The target is a SnoaL-like domain-containing protein from an unclassified Mycolicibacterium.

Target sequence: MKHDLIQRYRHIERLWVSQRWEDWVETTAPGYLFTPGLGPDRDAHATVAWSRALFQAFPDITQTVQHVVADATTAAGVTRFRATHTRTLDLGLGVPLMATGRAVDLVYVKLLDFDDGLVVRDRQVMDTVALLRALSAP

Starting minibinder: KKKEDVKSKGMVKGLEGILELLRDEIIELQIKIKELAKEKREAEEEDDDEEEIEEIEEEMEIYQAMLVILLILYVILFEAMQIVKREMQ

Modelled complex:
Amino acid sequence: MKHDLIQRYRHIERLWVSQRWEDWVETTAPGYLFTPGLGPDRDAHATVAWSRALFQAFPDITQTVQHVVADATTAAGVTRFRATHTRTLDLGLGVPLMATGRAVDLVYVKLLDFDDGLVVRDRQVMDTVALLRALSAP
Amino acid sequence: KKKEDVKSKGMVKGLEGILELLRDEIIELQIKIKELAKEKREAEEEDDDEEEIEEIEEEMEIYQAMLVILLILYVILFEAMQIVKREMQ
Repeated sequence: MKHDLIQRYRHIERLWVSQRWEDWVETTAPGYLFTPGLGPDRDAHATVAWSRALFQAFPDITQTVQHVVADATTAAGVTRFRATHTRTLDLGLGVPLMATGRAVDLVYVKLLDFDDGLVVRDRQVMDTVALLRALSAP
Repeated sequence: KKKEDVKSKGMVKGLEGILELLRDEIIELQIKIKELAKEKREAEEEDDDEEEIEEIEEEMEIYQAMLVILLILYVILFEAMQIVKREMQ
């Protein structure tokens, strides 16, 4: 059976931004690991928990998947993330970031490694300083 | 080996103490920035001169730079502490 990893990548991102957590978890393989670029690595359920916290702090999150490329086992995508910081956010490090009321607008890269159509590794690369500056805005 | 365990436990305790101090300072900086943002809005509503508003903005930029620096340091030390903890086990 052929898999279109580009369409798989876009589908997974649509599930996430739509907060369809049960469906999203079904896209992950046993041993799934997310490396977020800031904070600790997370398994699938910890990733959902962190994602719920994001939507609580940024209830108006939108994402635009700008470009996706893939080879036989990996899809890599560029996504623009936009949201308004209206509630306290915990970065998973025990330090609270009080709501700023400001827009966050950043681009990140995500690599999804697949095994038999399921995600086994999810790596996120972003400009951490830019994120921290956006979250520190008056 | 026993000497290494004692040293590692001392490092973790030290790092935890530093992280708590940084956390408190990060919270205080966020409060300061919010207070300045309120002061700026009040100055704008009272039609205060542009120079006073610029002084508030300059102060806010300083606190924001300090906050970014402390957050970066916090992340680095937190990850260093996690590495030391893993090596103890």

All structures and outcomes here are computed, with each effect inferred by comparing predicted interfaces rather than measured.

The first variant changes binder Arg23 to Ile, Gln30 to Lys, Ile31 to Val and Val68 to Asn, and ranks far lower than the starting design. It has no reliable placement on the target. Originally, Gln30 in the binder's first helix hydrogen-bonds to the backbone of target Pro96 and Met98, while binder Arg23, Ile31 and Val68 touch target Val95, Met98 and Arg133, respectively. Lysine cannot both donate and accept hydrogen bonds as glutamine does, which may contribute.

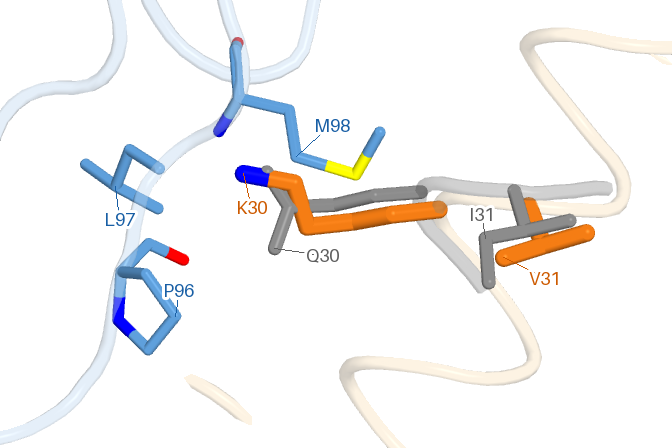
Binder Gln30 to Lys and Ile31 to Val are overlaid on the earlier pose near target Pro96, Leu97 and Met98, with old side chains gray, new ones orange and target residues blue. The close-ups each come from a single predicted structure, whose polar contacts are dashed; a bond that most other predictions lack is treated as absent in the text.

Swapping binder Ile31 to Val, Leu71 to Ile, Tyr74 to Phe and Phe78 to Gly leaves the rank about level with the start, which remains the current lead. In the second helix, Ile71 keeps target Leu132 and trades Leu97 for Leu91. Phe74 still rests on target Leu93 and Val95, though the tyrosine's hydrogen bond to the Leu93 backbone is gone. Val31 only grazes target Met98, and Gly78 gives up Leu93. New contacts from binder Val68 and Ile72 to target Leu132 may compensate.

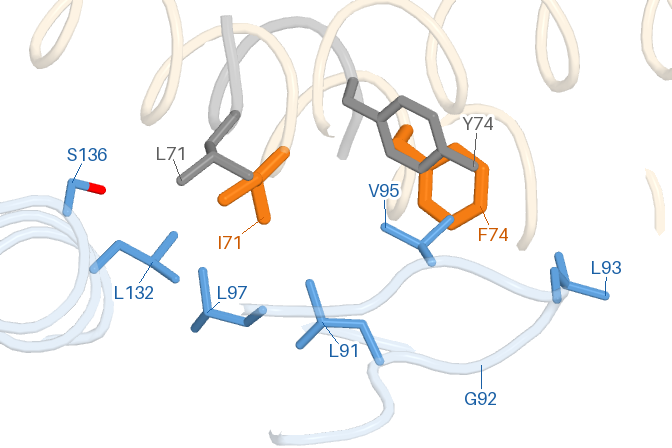
Binder Tyr74 to Phe and Leu71 to Ile are shown with target Leu91, Leu93, Val95, Leu97 and Leu132.

With binder Arg23 to Ile, Ile33 to Ala, Leu71 to Ile and Tyr74 to Arg, the design ranks lower. Its binding mode is uncertain. Alanine shortens the side chain that met target Pro138, and Arg74 brings a charge where a ring lay against target Leu93 and Val95. Ile71 was tolerated in the previous variant, so the other swaps are likelier causes.

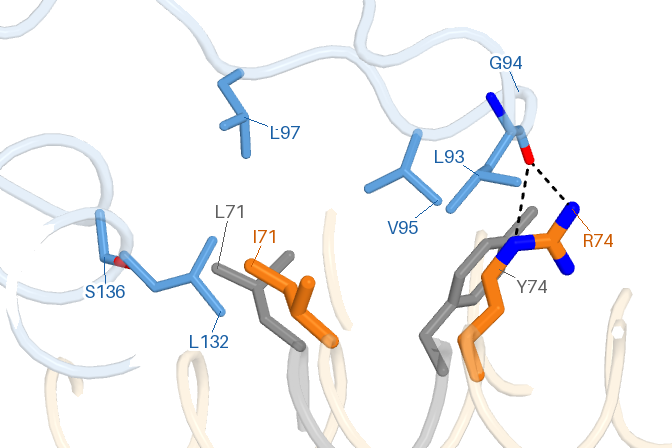
Binder Tyr74 to Arg and Leu71 to Ile are shown with target Leu93, Val95, Leu97 and Leu132.

Changing binder Lys34 to His alone yields a design that ranks far higher and becomes the current lead. The lysine in the first helix touched target Met98 and hydrogen-bonded to the Ala99 backbone. Histidine loses that bond but contacts both Met98 and Pro138, suggesting that a compact ring fits well between the two loop segments. Binder Gln64 also gains a hydrogen bond to target Ser136, and binder Ile33 shifts from target Pro138 to Ala137.

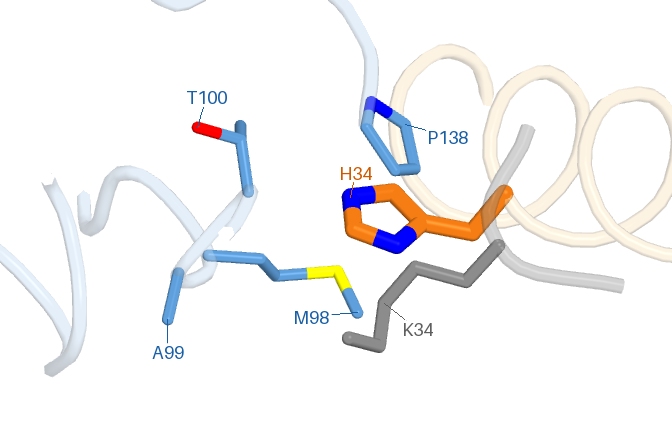
Binder Lys34 to His is shown with target Met98, Ala99 and Pro138.

Binder Phe78 to Trp ranks about the same as the current lead and is not kept. The larger ring retains target Leu93 and reaches Pro40. Binder His34 gains a hydrogen bond to the backbone of target Ala99, but binder Gln64 loses its bond to target Ser136, so the changes may cancel.

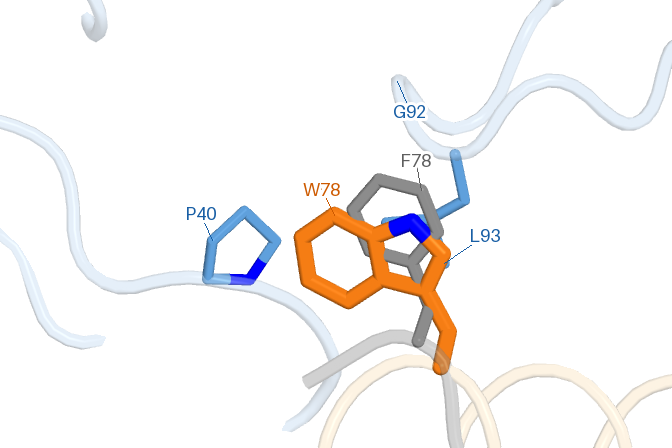
Binder Phe78 to Trp is shown with target Pro40, Gly92 and Leu93.

A variant with binder Arg23 to Asn, Ile33 to Val, His34 to Met and Tyr74 to Val ranks far lower. No dependable complex is predicted. The swaps remove the ring between target Met98 and Pro138 and the ring on Leu93 and Val95. They also shorten the side chains that reached the target's Gly94 backbone and Ala137. Any of these losses could matter.

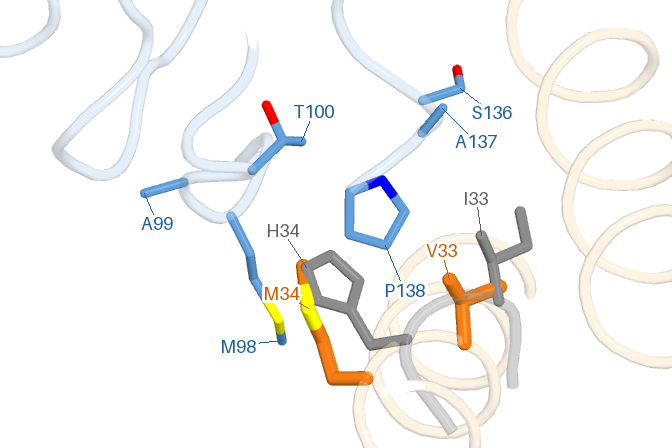
Binder His34 to Met and Ile33 to Val are shown with target Met98, Ala137 and Pro138.

Combining binder Gly10 to Ala, Phe78 to Trp and Ile83 to Arg makes little difference to the rank, and the current lead stands. Binder positions 10 and 83 have no consistent target contact before or after. Trp78 spreads from target Leu93 onto Gly39 and Pro40, again without a net benefit.

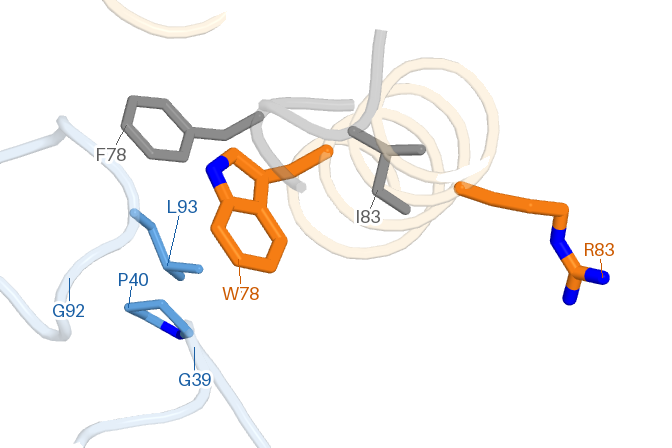
Binder Phe78 to Trp and Ile83 to Arg are shown with target Gly39, Pro40 and Leu93.

Binder Ile33 to Leu, Glu61 to Arg, Tyr74 to His and Phe78 to Met together rank level with the current lead and are set aside. His74 stays on target Val95 and hydrogen-bonds to the backbone of Gly92 instead of Leu93, so a smaller polar ring seems acceptable. Met78 touches target Pro40 as well as Leu93. Leu33 only brushes the target's C-terminal residues, and binder position 61 stays clear of the interface.

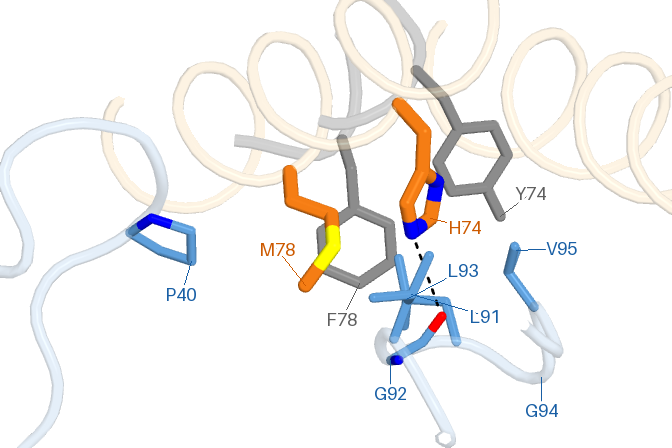
Binder Tyr74 to His and Phe78 to Met are shown with target Pro40, Gly92, Leu93 and Val95.

The variant carrying binder Ala37 to Leu, Leu71 to Met and Glu79 to Asn ranks far lower. Each new residue keeps its predecessor's partners on the target: Pro138 for Leu37, Leu97 and Leu132 for Met71, and a glancing touch of Gly39 and Pro40 for Asn79. Binder His34 loses target Pro138 and binder Ile27 loses target Pro96, but the contacts do not clearly explain so large a drop.

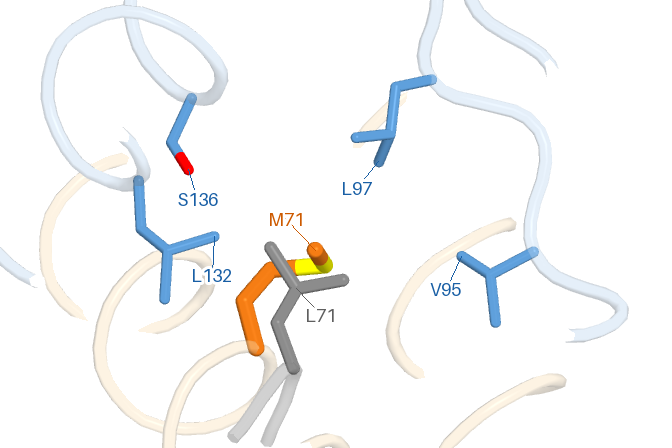
Binder Leu71 to Met is shown with target Val95, Leu97, Leu132 and Ser136.

On its own, binder His34 to Tyr ranks far lower than the current lead. Tyrosine touches target Met98 and Pro138 just as histidine does, so the contacts offer no explanation. The longer side chain may fit the gap less well, and an aromatic ring alone is apparently not enough.

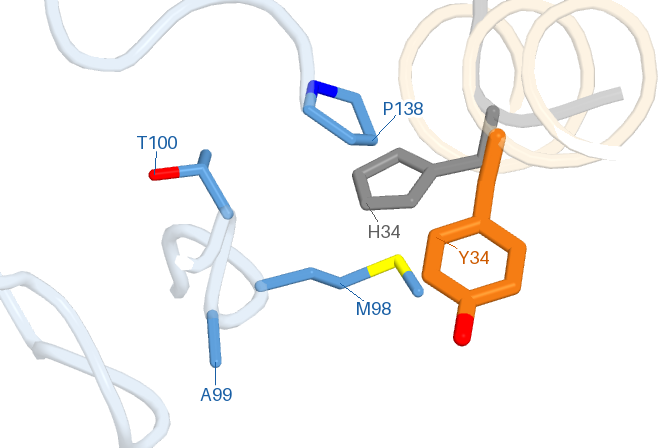
Binder His34 to Tyr is shown with target Met98, Ala99 and Pro138.

Swapping binder Ile31 to Ala, Ile33 to Thr and Leu71 to Phe lowers the rank. Ala31 and Thr33 keep much the same contacts, while Phe71 adds target Leu38 and Val95 to Leu97 and Leu132. However, binder Ile27, Gln64 and Val75 lose their links to target Pro96, Ser136 and Leu93, respectively. The bulkier ring may disturb the surrounding fit, though its effect is not isolated.

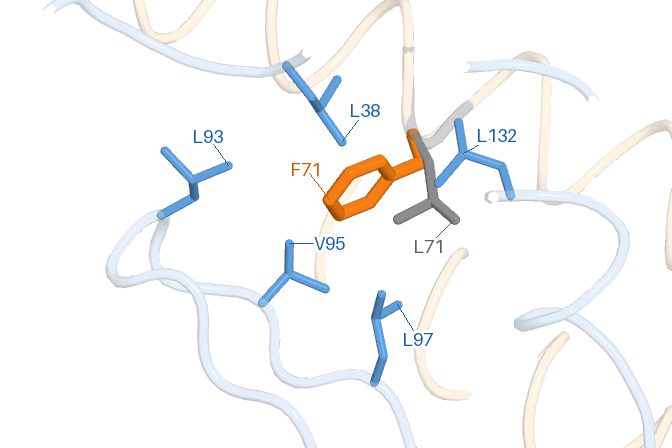
Binder Leu71 to Phe is shown with target Leu38, Val95, Leu97 and Leu132.

With binder Ile27 to Val, Ile33 to Val, Ile72 to Phe and Tyr74 to Arg, the design ranks far lower. Its position on the target is unresolved. The valines trim side chains that met target Pro96 and Ala137, and Phe72 adds bulk beside target Leu132. Both variants with Arg74 have now ranked lower, consistent with a charge being ill suited to target Leu93 and Val95.

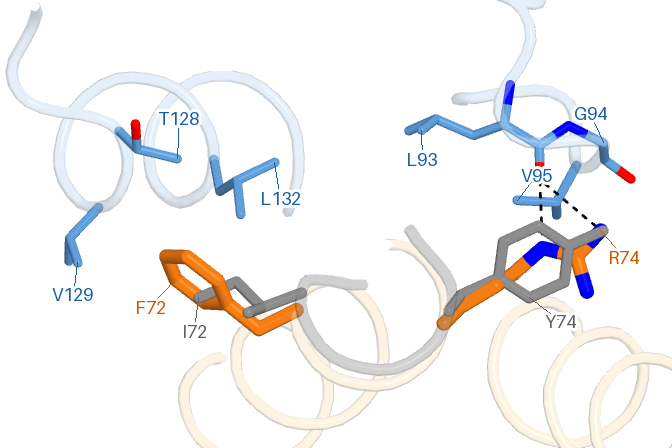
Binder Tyr74 to Arg and Ile72 to Phe are shown with target Leu93, Val95, Val129 and Leu132.

Binder His34 to Tyr, Leu71 to Trp, Tyr74 to Ala and Val75 to Trp also rank far lower as a set. The prediction gives no trustworthy arrangement. Tyr34 was already costly alone. In addition, the tryptophans may crowd target Leu38, Leu97 and Leu132, while Ala74 removes the ring covering target Leu93 and Val95.

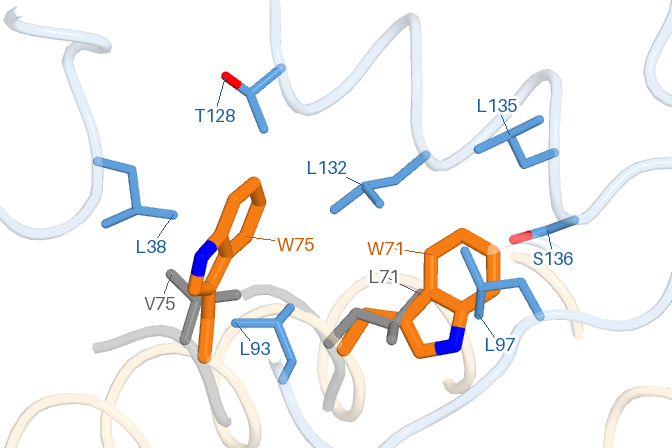
Binder Leu71 to Trp and Val75 to Trp are shown with target Leu38, Leu93, Leu97 and Leu132.

Changing binder Gln30 to Glu, Leu71 to Lys and Glu79 to Gln sends the rank far lower. The variant cannot be placed with confidence. Glutamate lacks the amide that donates hydrogen bonds, a likely handicap against the backbone of target Pro96 and Met98. Lys71 would put a charge against the nonpolar target Leu97 and Leu132, whereas binder position 79 had only marginal contact to lose.

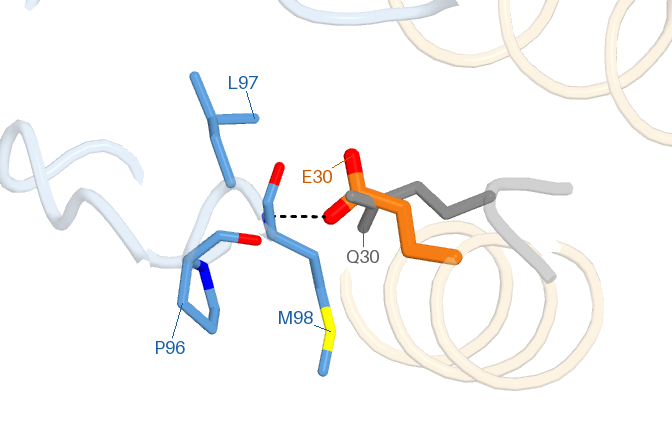
Binder Gln30 to Glu is shown with target Pro96, Leu97 and Met98.

A variant with binder Val75 to Ala, Phe78 to Trp, Glu79 to Gln and Gln82 to Tyr ranks higher and becomes the current lead. Ala75 largely withdraws from target Leu38 and Leu93, while Trp78 covers target Gly39, Pro40 and Leu93 and hydrogen-bonds to the Leu93 backbone. Gln79 bonds to the backbone of target Gly39. Where Gln82 had no stable contact, Tyr82 lies against target Pro40 and Asp41 and bonds to the Asp41 backbone. Since Trp78 alone was neutral, the gain probably involves its neighbors, which together grip this loop more fully.

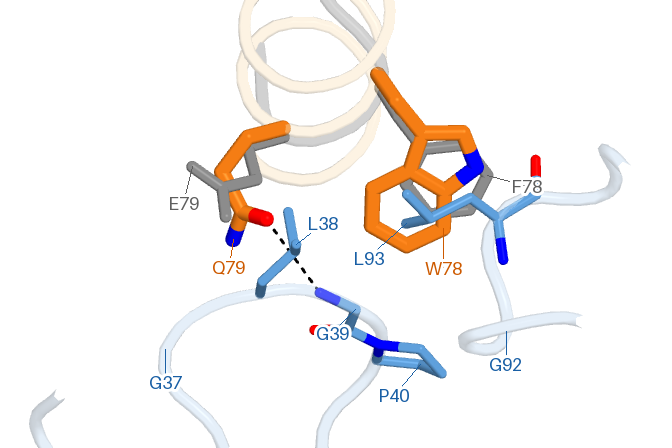
Binder Phe78 to Trp and Glu79 to Gln are shown near target Gly39, Pro40 and Leu93, with the old binder overlaid on the new pose.

Adding binder Glu20 to Ala, Ala37 to Phe and Gln64 to Lys gives a design that ranks higher still and takes over as the current lead. Phe37 reaches target Pro138, which the alanine had ceased to touch. Lys64 preserves the glutamine's contact with target Ala137 and its hydrogen bond to the Pro138 backbone. Binder position 20 makes no lasting contact either way, and binder Gln79 loses its bond to target Gly39. Stacking of Phe37 on the proline, or a lysine near the target's C-terminus, may help, but neither is tested alone.

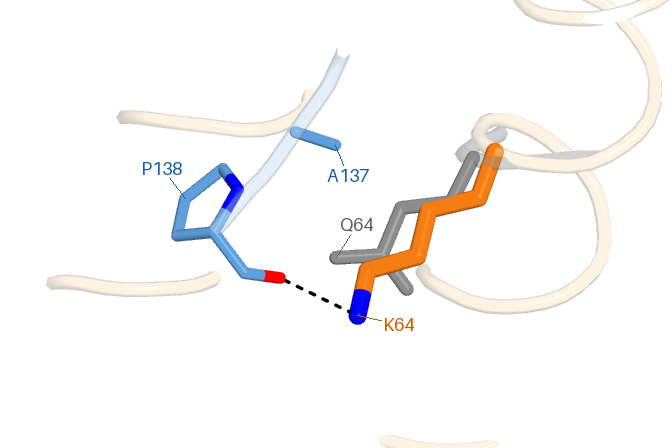
Binder Gln64 to Lys is shown with target Ala137 and Pro138.

This design is the best overall. It ranks far higher than the start, and its interface is predicted with confidence.

Final minibinder: KKKEDVKSKGMVKGLEGILALLRDEIIELQIKIHELFKEKREAEEEDDDEEEIEEIEEEMEIYKAMLVILLILYAILWQAMYIVKREMQ

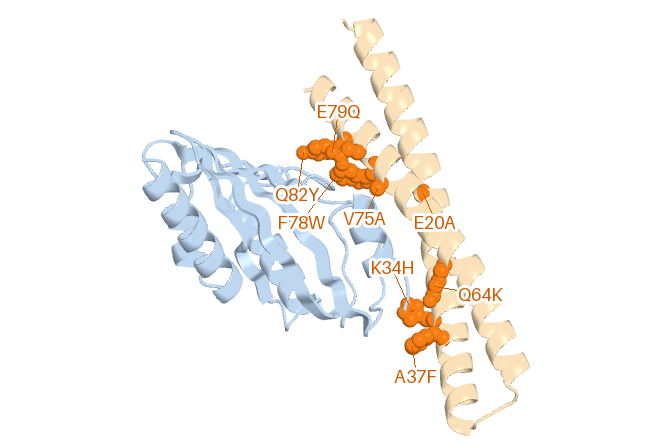
The whole final complex is shown with the target pale blue, the binder pale orange and side chains that differ from the start as orange spheres.

The predictions favor a binder that covers the target's nonpolar loop residues while hydrogen-bonding to their backbone. Along the target loop from Leu93 to Ala99, this means an amide such as binder Gln30, supported by Arg23, Ile26 and Ile27, and a ring at position 74, where Phe and His appear able to replace Tyr. The clearest single preference is for His at binder position 34, between target Met98 and Pro138, over either Lys or Tyr.

A medium-sized branched aliphatic residue suits binder position 71 against target Leu97, with Leu67, Val68 and Ile72 lining the target helix from Val129 to Ser136. At one edge, binder Trp78 and Tyr82 with a small Ala75 are favored as a group over target Gly39 to Asp41, where binder Arg86 also forms a salt bridge with Asp41. At the other, binder Ile33, Phe37 and Lys64 surround target Ala137 and Pro138.

Besides Tyr34, the predictions argue against charges at binder positions 30, 71 and 74, small side chains at 74, and large rings at 71, 72 and 75, although these warnings all come from combined swaps. Added contacts alone do not guarantee a higher rank.